Client: The target is a DUF4911 domain-containing protein from Syntrophotalea acetylenica, possibly just one domain of it: MLDKRWYVVSRRDIGYLRFILESYDGLLFMRTVDAATGTIEVGFHPSRRQDALALLHALSDEVGLAPADPPRLTDPPVV

The starting binder is this nanobody: QVQLVESGGGLVQAGGSLRLSCGASGTIVSNYPMGWYRQASGKQRELVASILPPGFTFYADSVKGRFTISRDNAKNTVYLQMNSLKPEDTAVYYCKASIYERGRPYEYWGQGTQVTVSS

Computed backbone of the complex, before any changes:
Amino acid sequence: MLDKRWYVVSRRDIGYLRFILESYDGLLFMRTVDAATGTIEVGFHPSRRQDALALLHALSDEVGLAPADPPRLTDPPVV
Amino acid sequence: QVQLVESGGGLVQAGGSLRLSCGASGTIVSNYPMGWYRQASGKQRELVASILPPGFTFYADSVKGRFTISRDNAKNTVYLQMNSLKPEDTAVYYCKASIYERGRPYEYWGQGTQVTVSS
Repeated sequence: MLDKRWYVVSRRDIGYLRFILESYDGLLFMRTVDAATGTIEVGFHPSRRQDALALLHALSDEVGLAPADPPRLTDPPVV
Repeated sequence: QVQLVESGGGLVQAGGSLRLSCGASGTIVSNYPMGWYRQASGKQRELVASILPPGFTFYADSVKGRFTISRDNAKNTVYLQMNSLKPEDTAVYYCKASIYERGRPYEYWGQGTQVTVSS
């Protein structure tokens, strides 16, 4: 089961961030949740949490990564 | 015209050490992610170590504690210090620069340097 974190990042930096993260041979996985707001999801295996978070912290000096809440779109409607 | 030239490969006995160098021209090594990759015969190329502009370093699990990536900005050069070498480290080692400009990614690779570790 993957650990997941959510961030808001400038839309112009999403492509750069994806390019860099993909070079780490499956350390973490990124997808865009909401392109209009720049909301991304980053997933990683719990055994790689320390390395993945350290990489994300290092990249926040180049891009403005702001922690975000999980997206509400995955919540079912109230029945 | 980014050019990367690796050097320092060779034949070494198990337990020995080598230092690889990646001299860069047409770019500044401290401005972009730099990395060392290796490809053993019949295997996929794999990330060995990387260094980001702020100085963050990352290592493959197979080399942690034995290999160290560093850079010398005055010489515009990235290094890979390889200690406690094992026969499994035998591969062609490549330097990579990851450059992102005007929304476009560019990857530059050296021609590689052979490292052979004998038992």

How does it sit?

Consultant: Every pose and outcome here comes from structure prediction, and none is measured. Numbering runs sequentially along each chain, without an antibody scheme.

The binder covers two mostly helical patches. Its CDR3 residues S98, Y100, P105 and E107 gather around target F19, while P33 in CDR1 rests on target I20. In CDR2, L52 and F56 cover target A54, L55, A58 and L59, while S50 and F58 meet the target's loop residue Y24, as does framework L47. Elsewhere in the framework, Y37 hydrogen-bonds to the backbone of target S23, and K64 forms a salt bridge with target D51, which also has the binder's like-charged D61 nearby.

Client: With that as the running best, what does the binder swap P105L do?

Consultant: Predicted affinity is lower. This CDR3 proline lies against target F19, and with leucine the binder cannot be placed reliably. Proline restricts the backbone, so it may hold the loop in a useful shape.

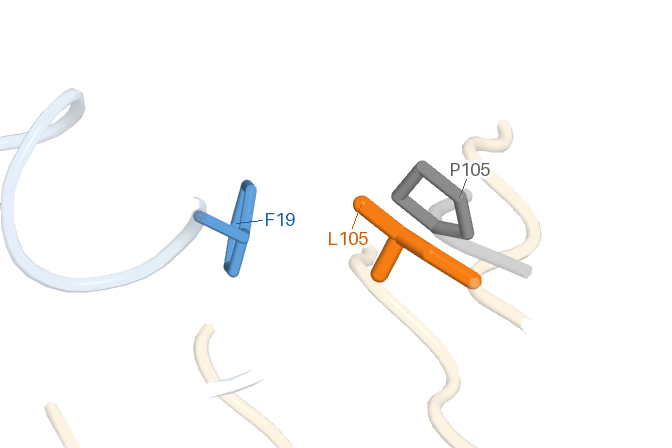
P105L beside target F19, with the old side chain gray, the new one orange and target residues blue. Dashes in these pictures mark polar contacts in a single prediction; the text counts only contacts that most of the models share.

Client: And P53I, in CDR2?

Consultant: The modelled interface deteriorates. Binder P53 only grazes target E62, yet the mutant has no dependable pose. So faint a contact explains little, and the proline may matter more for the loop's turn.

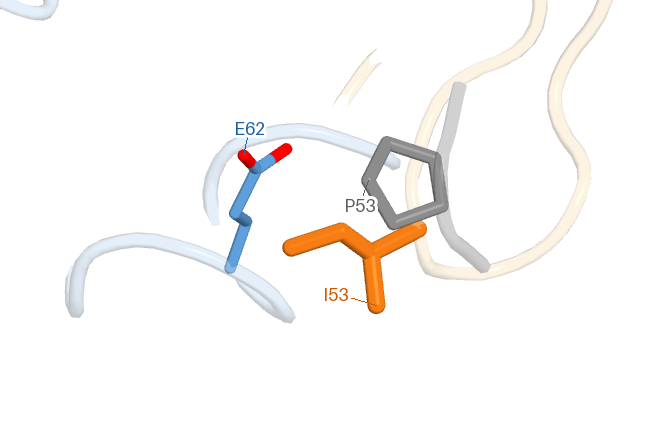
P53I with target E62.

Client: What about S50A+F58L?

Consultant: This mutant has lower predicted affinity. Binder S50 hydrogen-bonds to target Y24, and binder F58 lies across target Y24, L27 and D51. The swaps remove a hydroxyl and an aromatic ring, leaving the pose uncertain. Either loss could be responsible.

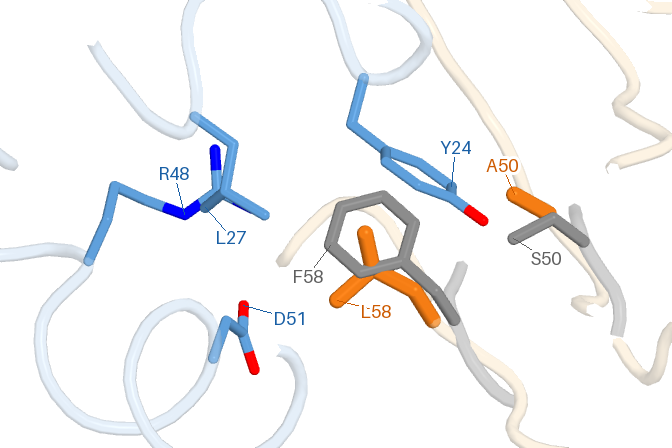
S50A+F58L with target Y24, L27, R48 and D51.

Client: Suppose CDR2 takes larger side chains, with S50F+L52W?

Consultant: That makes the modelled interface deteriorate. The serine sat against target Y24 and the leucine against target L59, but no clear arrangement emerges for their replacements. Two big rings may crowd this area, though their effects can't be separated.

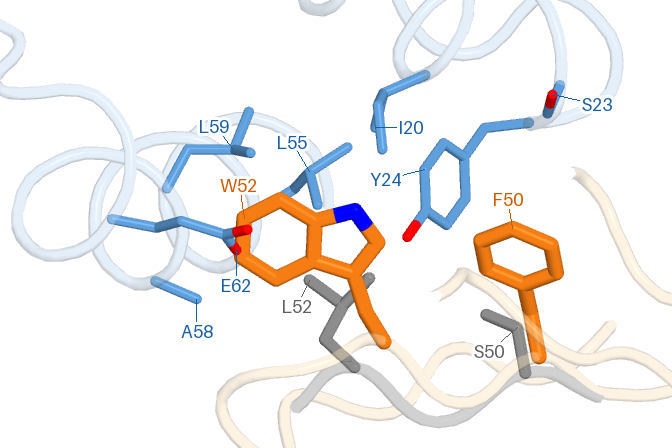
S50F+L52W with target I20, S23, Y24, L55, A58, L59 and E62.

Client: How does F58W+Y100L fare?

Consultant: Predicted affinity drops. Binder position 58 gets a bulkier ring where it met target Y24, L27 and D51, while position 100 loses the ring that covered target G15, Y16 and F19. With two swaps and no trustworthy pose, neither can be singled out.

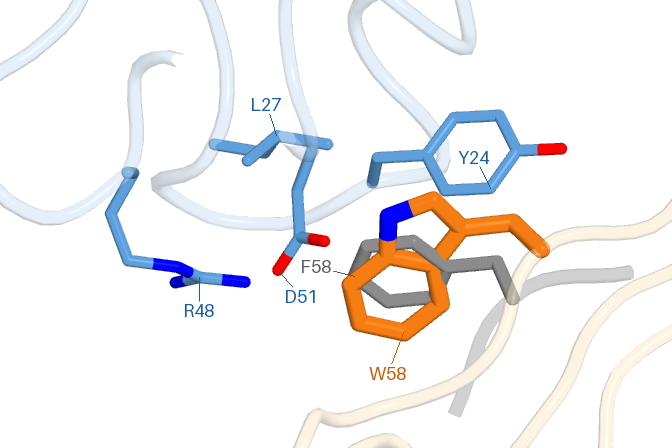
F58W with target Y24, L27, R48 and D51.

Client: What does S50M do alone?

Consultant: The modelled interface deteriorates, and the binder's placement becomes unclear. Methionine is much longer than serine and lacks its hydroxyl, so it plausibly gives up the hydrogen bond to target Y24 while demanding more room.

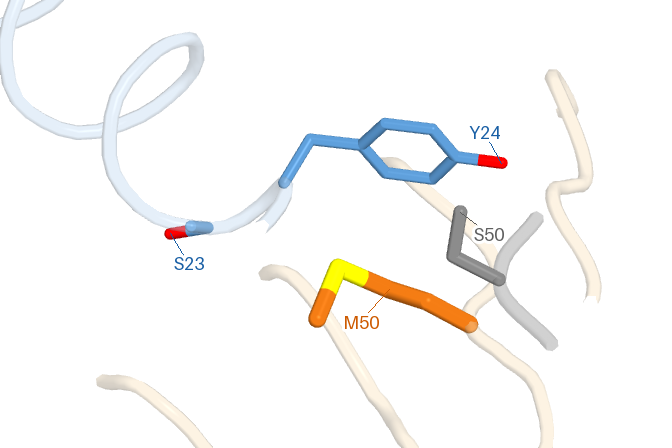
S50M with target S23 and Y24.

Client: And Y100N, in CDR3?

Consultant: Predicted affinity is about the same, so the start remains the running best. Tyrosine covered target G15, Y16 and F19 and hydrogen-bonded to the Y16 backbone, whereas asparagine just leans on Y16. Binder S98 also leaves target F19. However, binder P54 now reaches target A58 and binder P105 reaches target Y16, which may offset the losses.

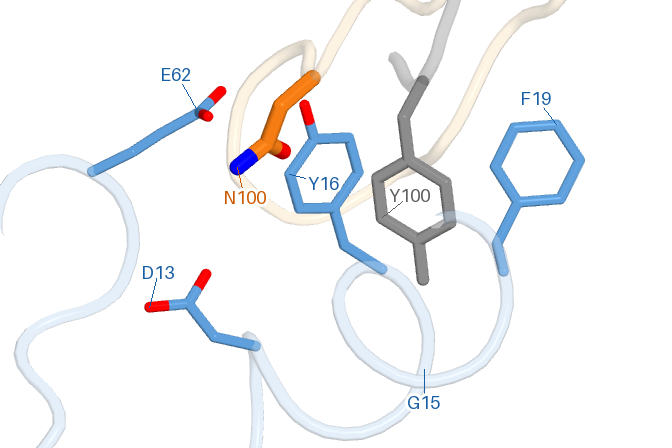
Y100N with target D13, G15, Y16, F19 and E62.

Client: What happens with E107D?

Consultant: Predicted affinity comes out lower. E107 in CDR3 rests against target F19, and the aspartate mutant finds no convincing pose. The charge is unchanged, which suggests that glutamate's extra methylene helps it reach the ring.

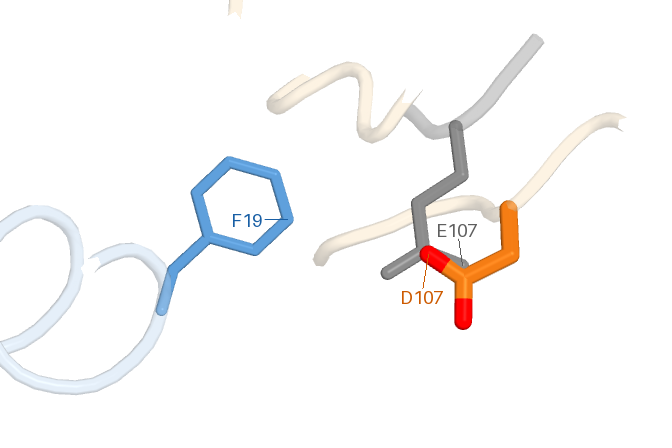
E107D with target F19.

Client: How about S50V?

Consultant: With valine, the modelled interface deteriorates and the pose is unresolved. Though fairly small, valine is branched and cannot replace serine's hydrogen bond to target Y24. Either property could count against it.

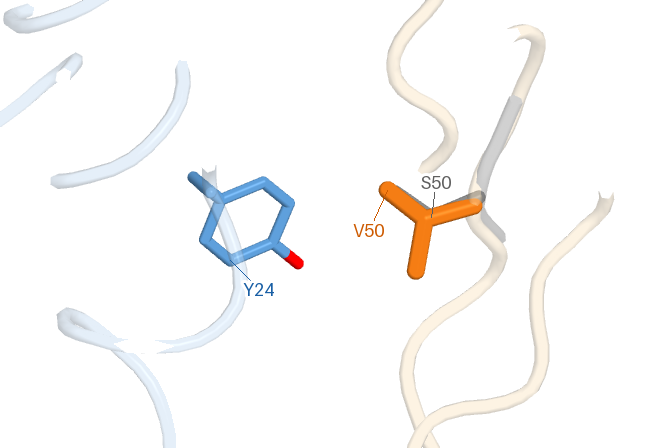
S50V with target Y24.

Client: And F58Y?

Consultant: The modelled interface improves, and this mutant becomes the running best. The CDR2 ring keeps its contacts with target Y24, L27 and D51 and gains a hydrogen bond to target R48. The added hydroxyl probably explains the gain, since it engages a polar neighbor without sacrificing packing.

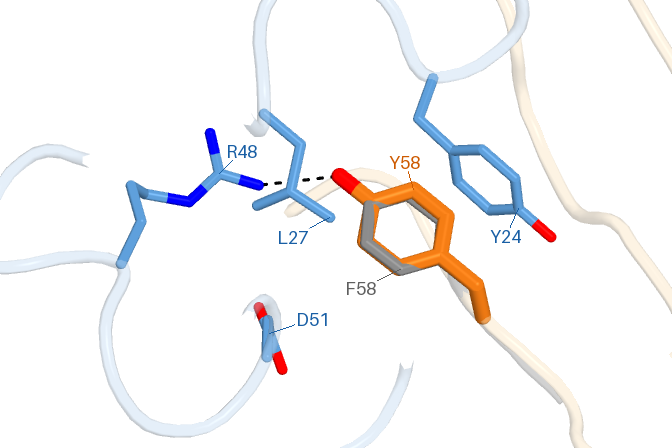
F58Y with target Y24, L27, R48 and D51.

Client: With F58Y in place, what does S50V do?

Consultant: Predicted affinity is far lower than for the running best. Again the hydroxyl that bonded to target Y24 is gone, and no reliable pose remains. The binder's new Y58 apparently cannot compensate.

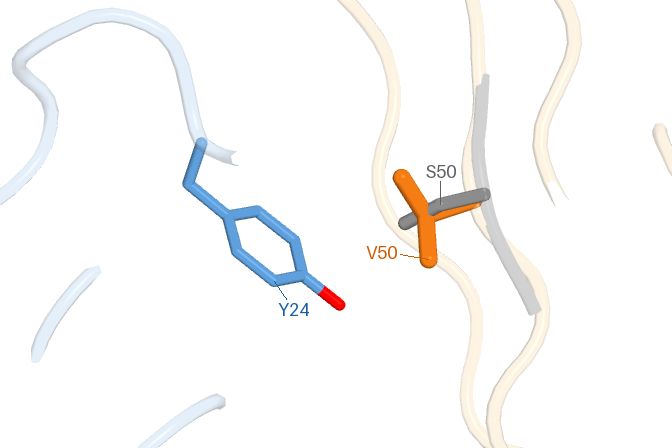
S50V laid onto the earlier design's pose, with target Y24.

Client: What about S98R, in CDR3?

Consultant: The modelled interface deteriorates sharply. The small serine fitted against target F19, whereas the arginine mutant cannot be positioned with any certainty. A long, charged side chain may be hard to accommodate beside that hydrophobic ring.

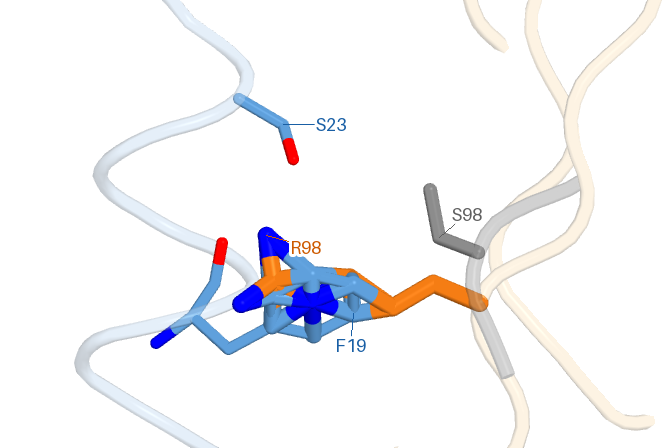
S98R with target F19 and S23.

Client: How does P33L, in CDR1, turn out?

Consultant: Predicted affinity is higher, so P33L joins F58Y in the running best. Proline rested on target I20, while leucine only brushes target F19, I20, S23 and Y24. Binder L52 picks up target I20, but binder S50 stops packing against target Y24, binder Y100 loses its bond to the target Y16 backbone, and binder E107 slips off target F19. These contacts don't readily explain the gain.

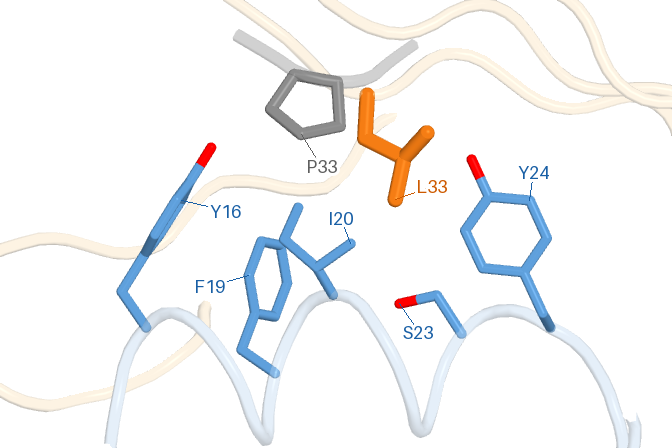
P33L with target Y16, F19, I20, S23 and Y24.

Client: And S98N+Y100W?

Consultant: Together they improve the modelled interface, and both are carried forward. Their partners are unchanged: target F19 for asparagine, and target G15, Y16 and F19 for tryptophan. Meanwhile binder L33 settles onto target I20 and Y24, and binder L52 trades target I20 for L59. The broader ring may cover the helix better, but either swap could be behind the gain.

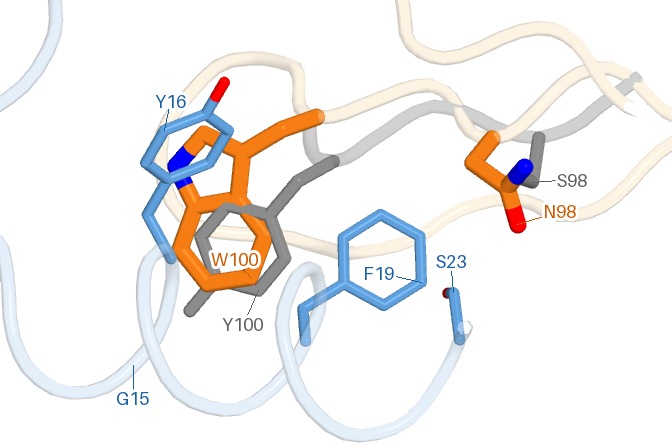
S98N+Y100W with target G15, Y16, F19 and S23.

Client: What does E107G do to that design?

Consultant: It lowers predicted affinity. In the running best, E107 is back against target F19, and glycine makes no lasting contact with the target. Lost packing or a looser CDR3 could be the cause, and insufficient reach would fit the aspartate result too.

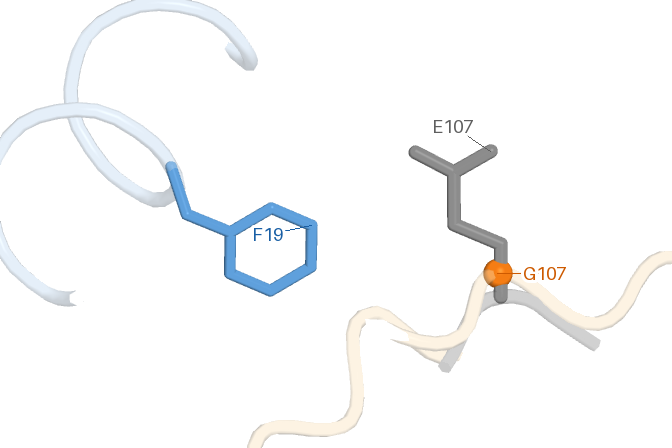
E107G with target F19.

Client: What about P53R+F56L?

Consultant: Predicted affinity falls steeply, with no credible pose. Binder P53 skimmed target E62, and binder F56 covered target A54, L55 and A58. Arginine could in principle pair with that glutamate, but nothing supports it here. Losing the proline's rigidity, the flat ring or both may unsettle CDR2.

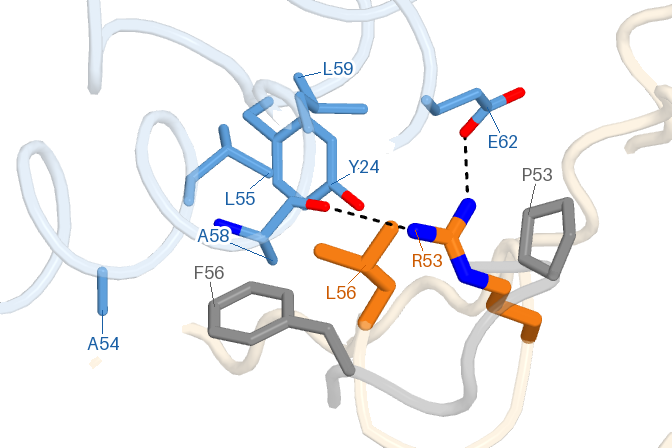
P53R+F56L with target Y24, A54, L55, A58, L59 and E62.

Client: And L52M+W100Y?

Consultant: The modelled interface deteriorates greatly. Methionine still meets target L59, and tyrosine still covers target G15, Y16 and F19, even regaining the hydrogen bond to the Y16 backbone. The contacts don't account for the drop, and neither swap can be blamed alone.

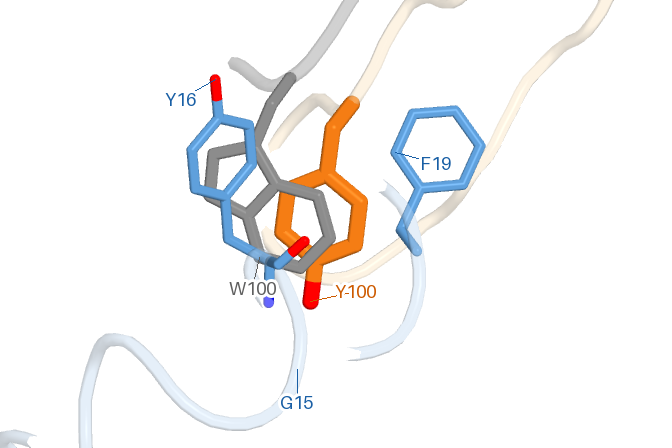
W100Y with target G15, Y16 and F19.

Client: Which design is best overall?

Consultant: The one carrying P33L+F58Y+S98N+Y100W. Its predicted affinity is far higher than the start's, though its interface is modelled with only moderate confidence. Its sequence is: QVQLVESGGGLVQAGGSLRLSCGASGTIVSNYLMGWYRQASGKQRELVASILPPGFTYYADSVKGRFTISRDNAKNTVYLQMNSLKPEDTAVYYCKANIWERGRPYEYWGQGTQVTVSS

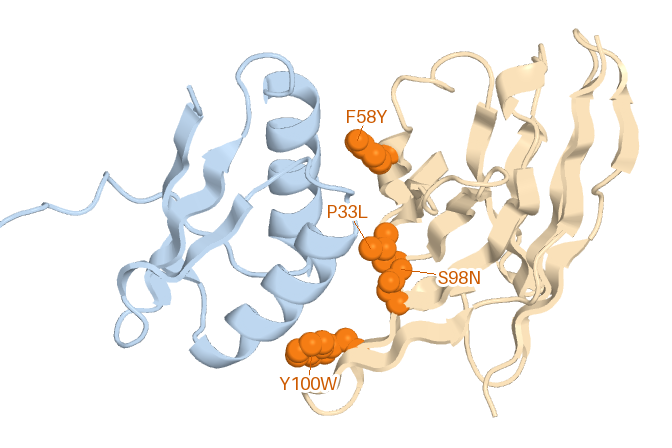
The whole final complex, with the target pale blue, the binder pale orange and the side chains that differ from the start as orange spheres.

Client: So what does this target want from a binder?

Consultant: The predictions favor hydrophobic and aromatic cover for its helices, with polar partners for nearby charges. Binder Y58 combines the two, with its ring on target Y24, L27 and D51 and a hydrogen bond to target R48, while binder K64 pairs with target D51. In the best design, binder L33 covers target I20 and Y24, binder L47 meets target Y24 and D25, and binder L52 and F56 cover the target helix from A54 to L59. Around target F19, the favored CDR3 has N98 and W100, supported as a pair, alongside proline at 105 and glutamate at 107.

The predictions also favor keeping the binder's proline at 53 and its small, polar serine at 50, although the serine's contact with target Y24 isn't evident in the final model. They argue against hydrophobic replacements at binder position 50, arginine at 98, leucine at 105 and shorter side chains at 107. Replacing binder L52 or F56 also looks risky, though that evidence comes only from paired swaps.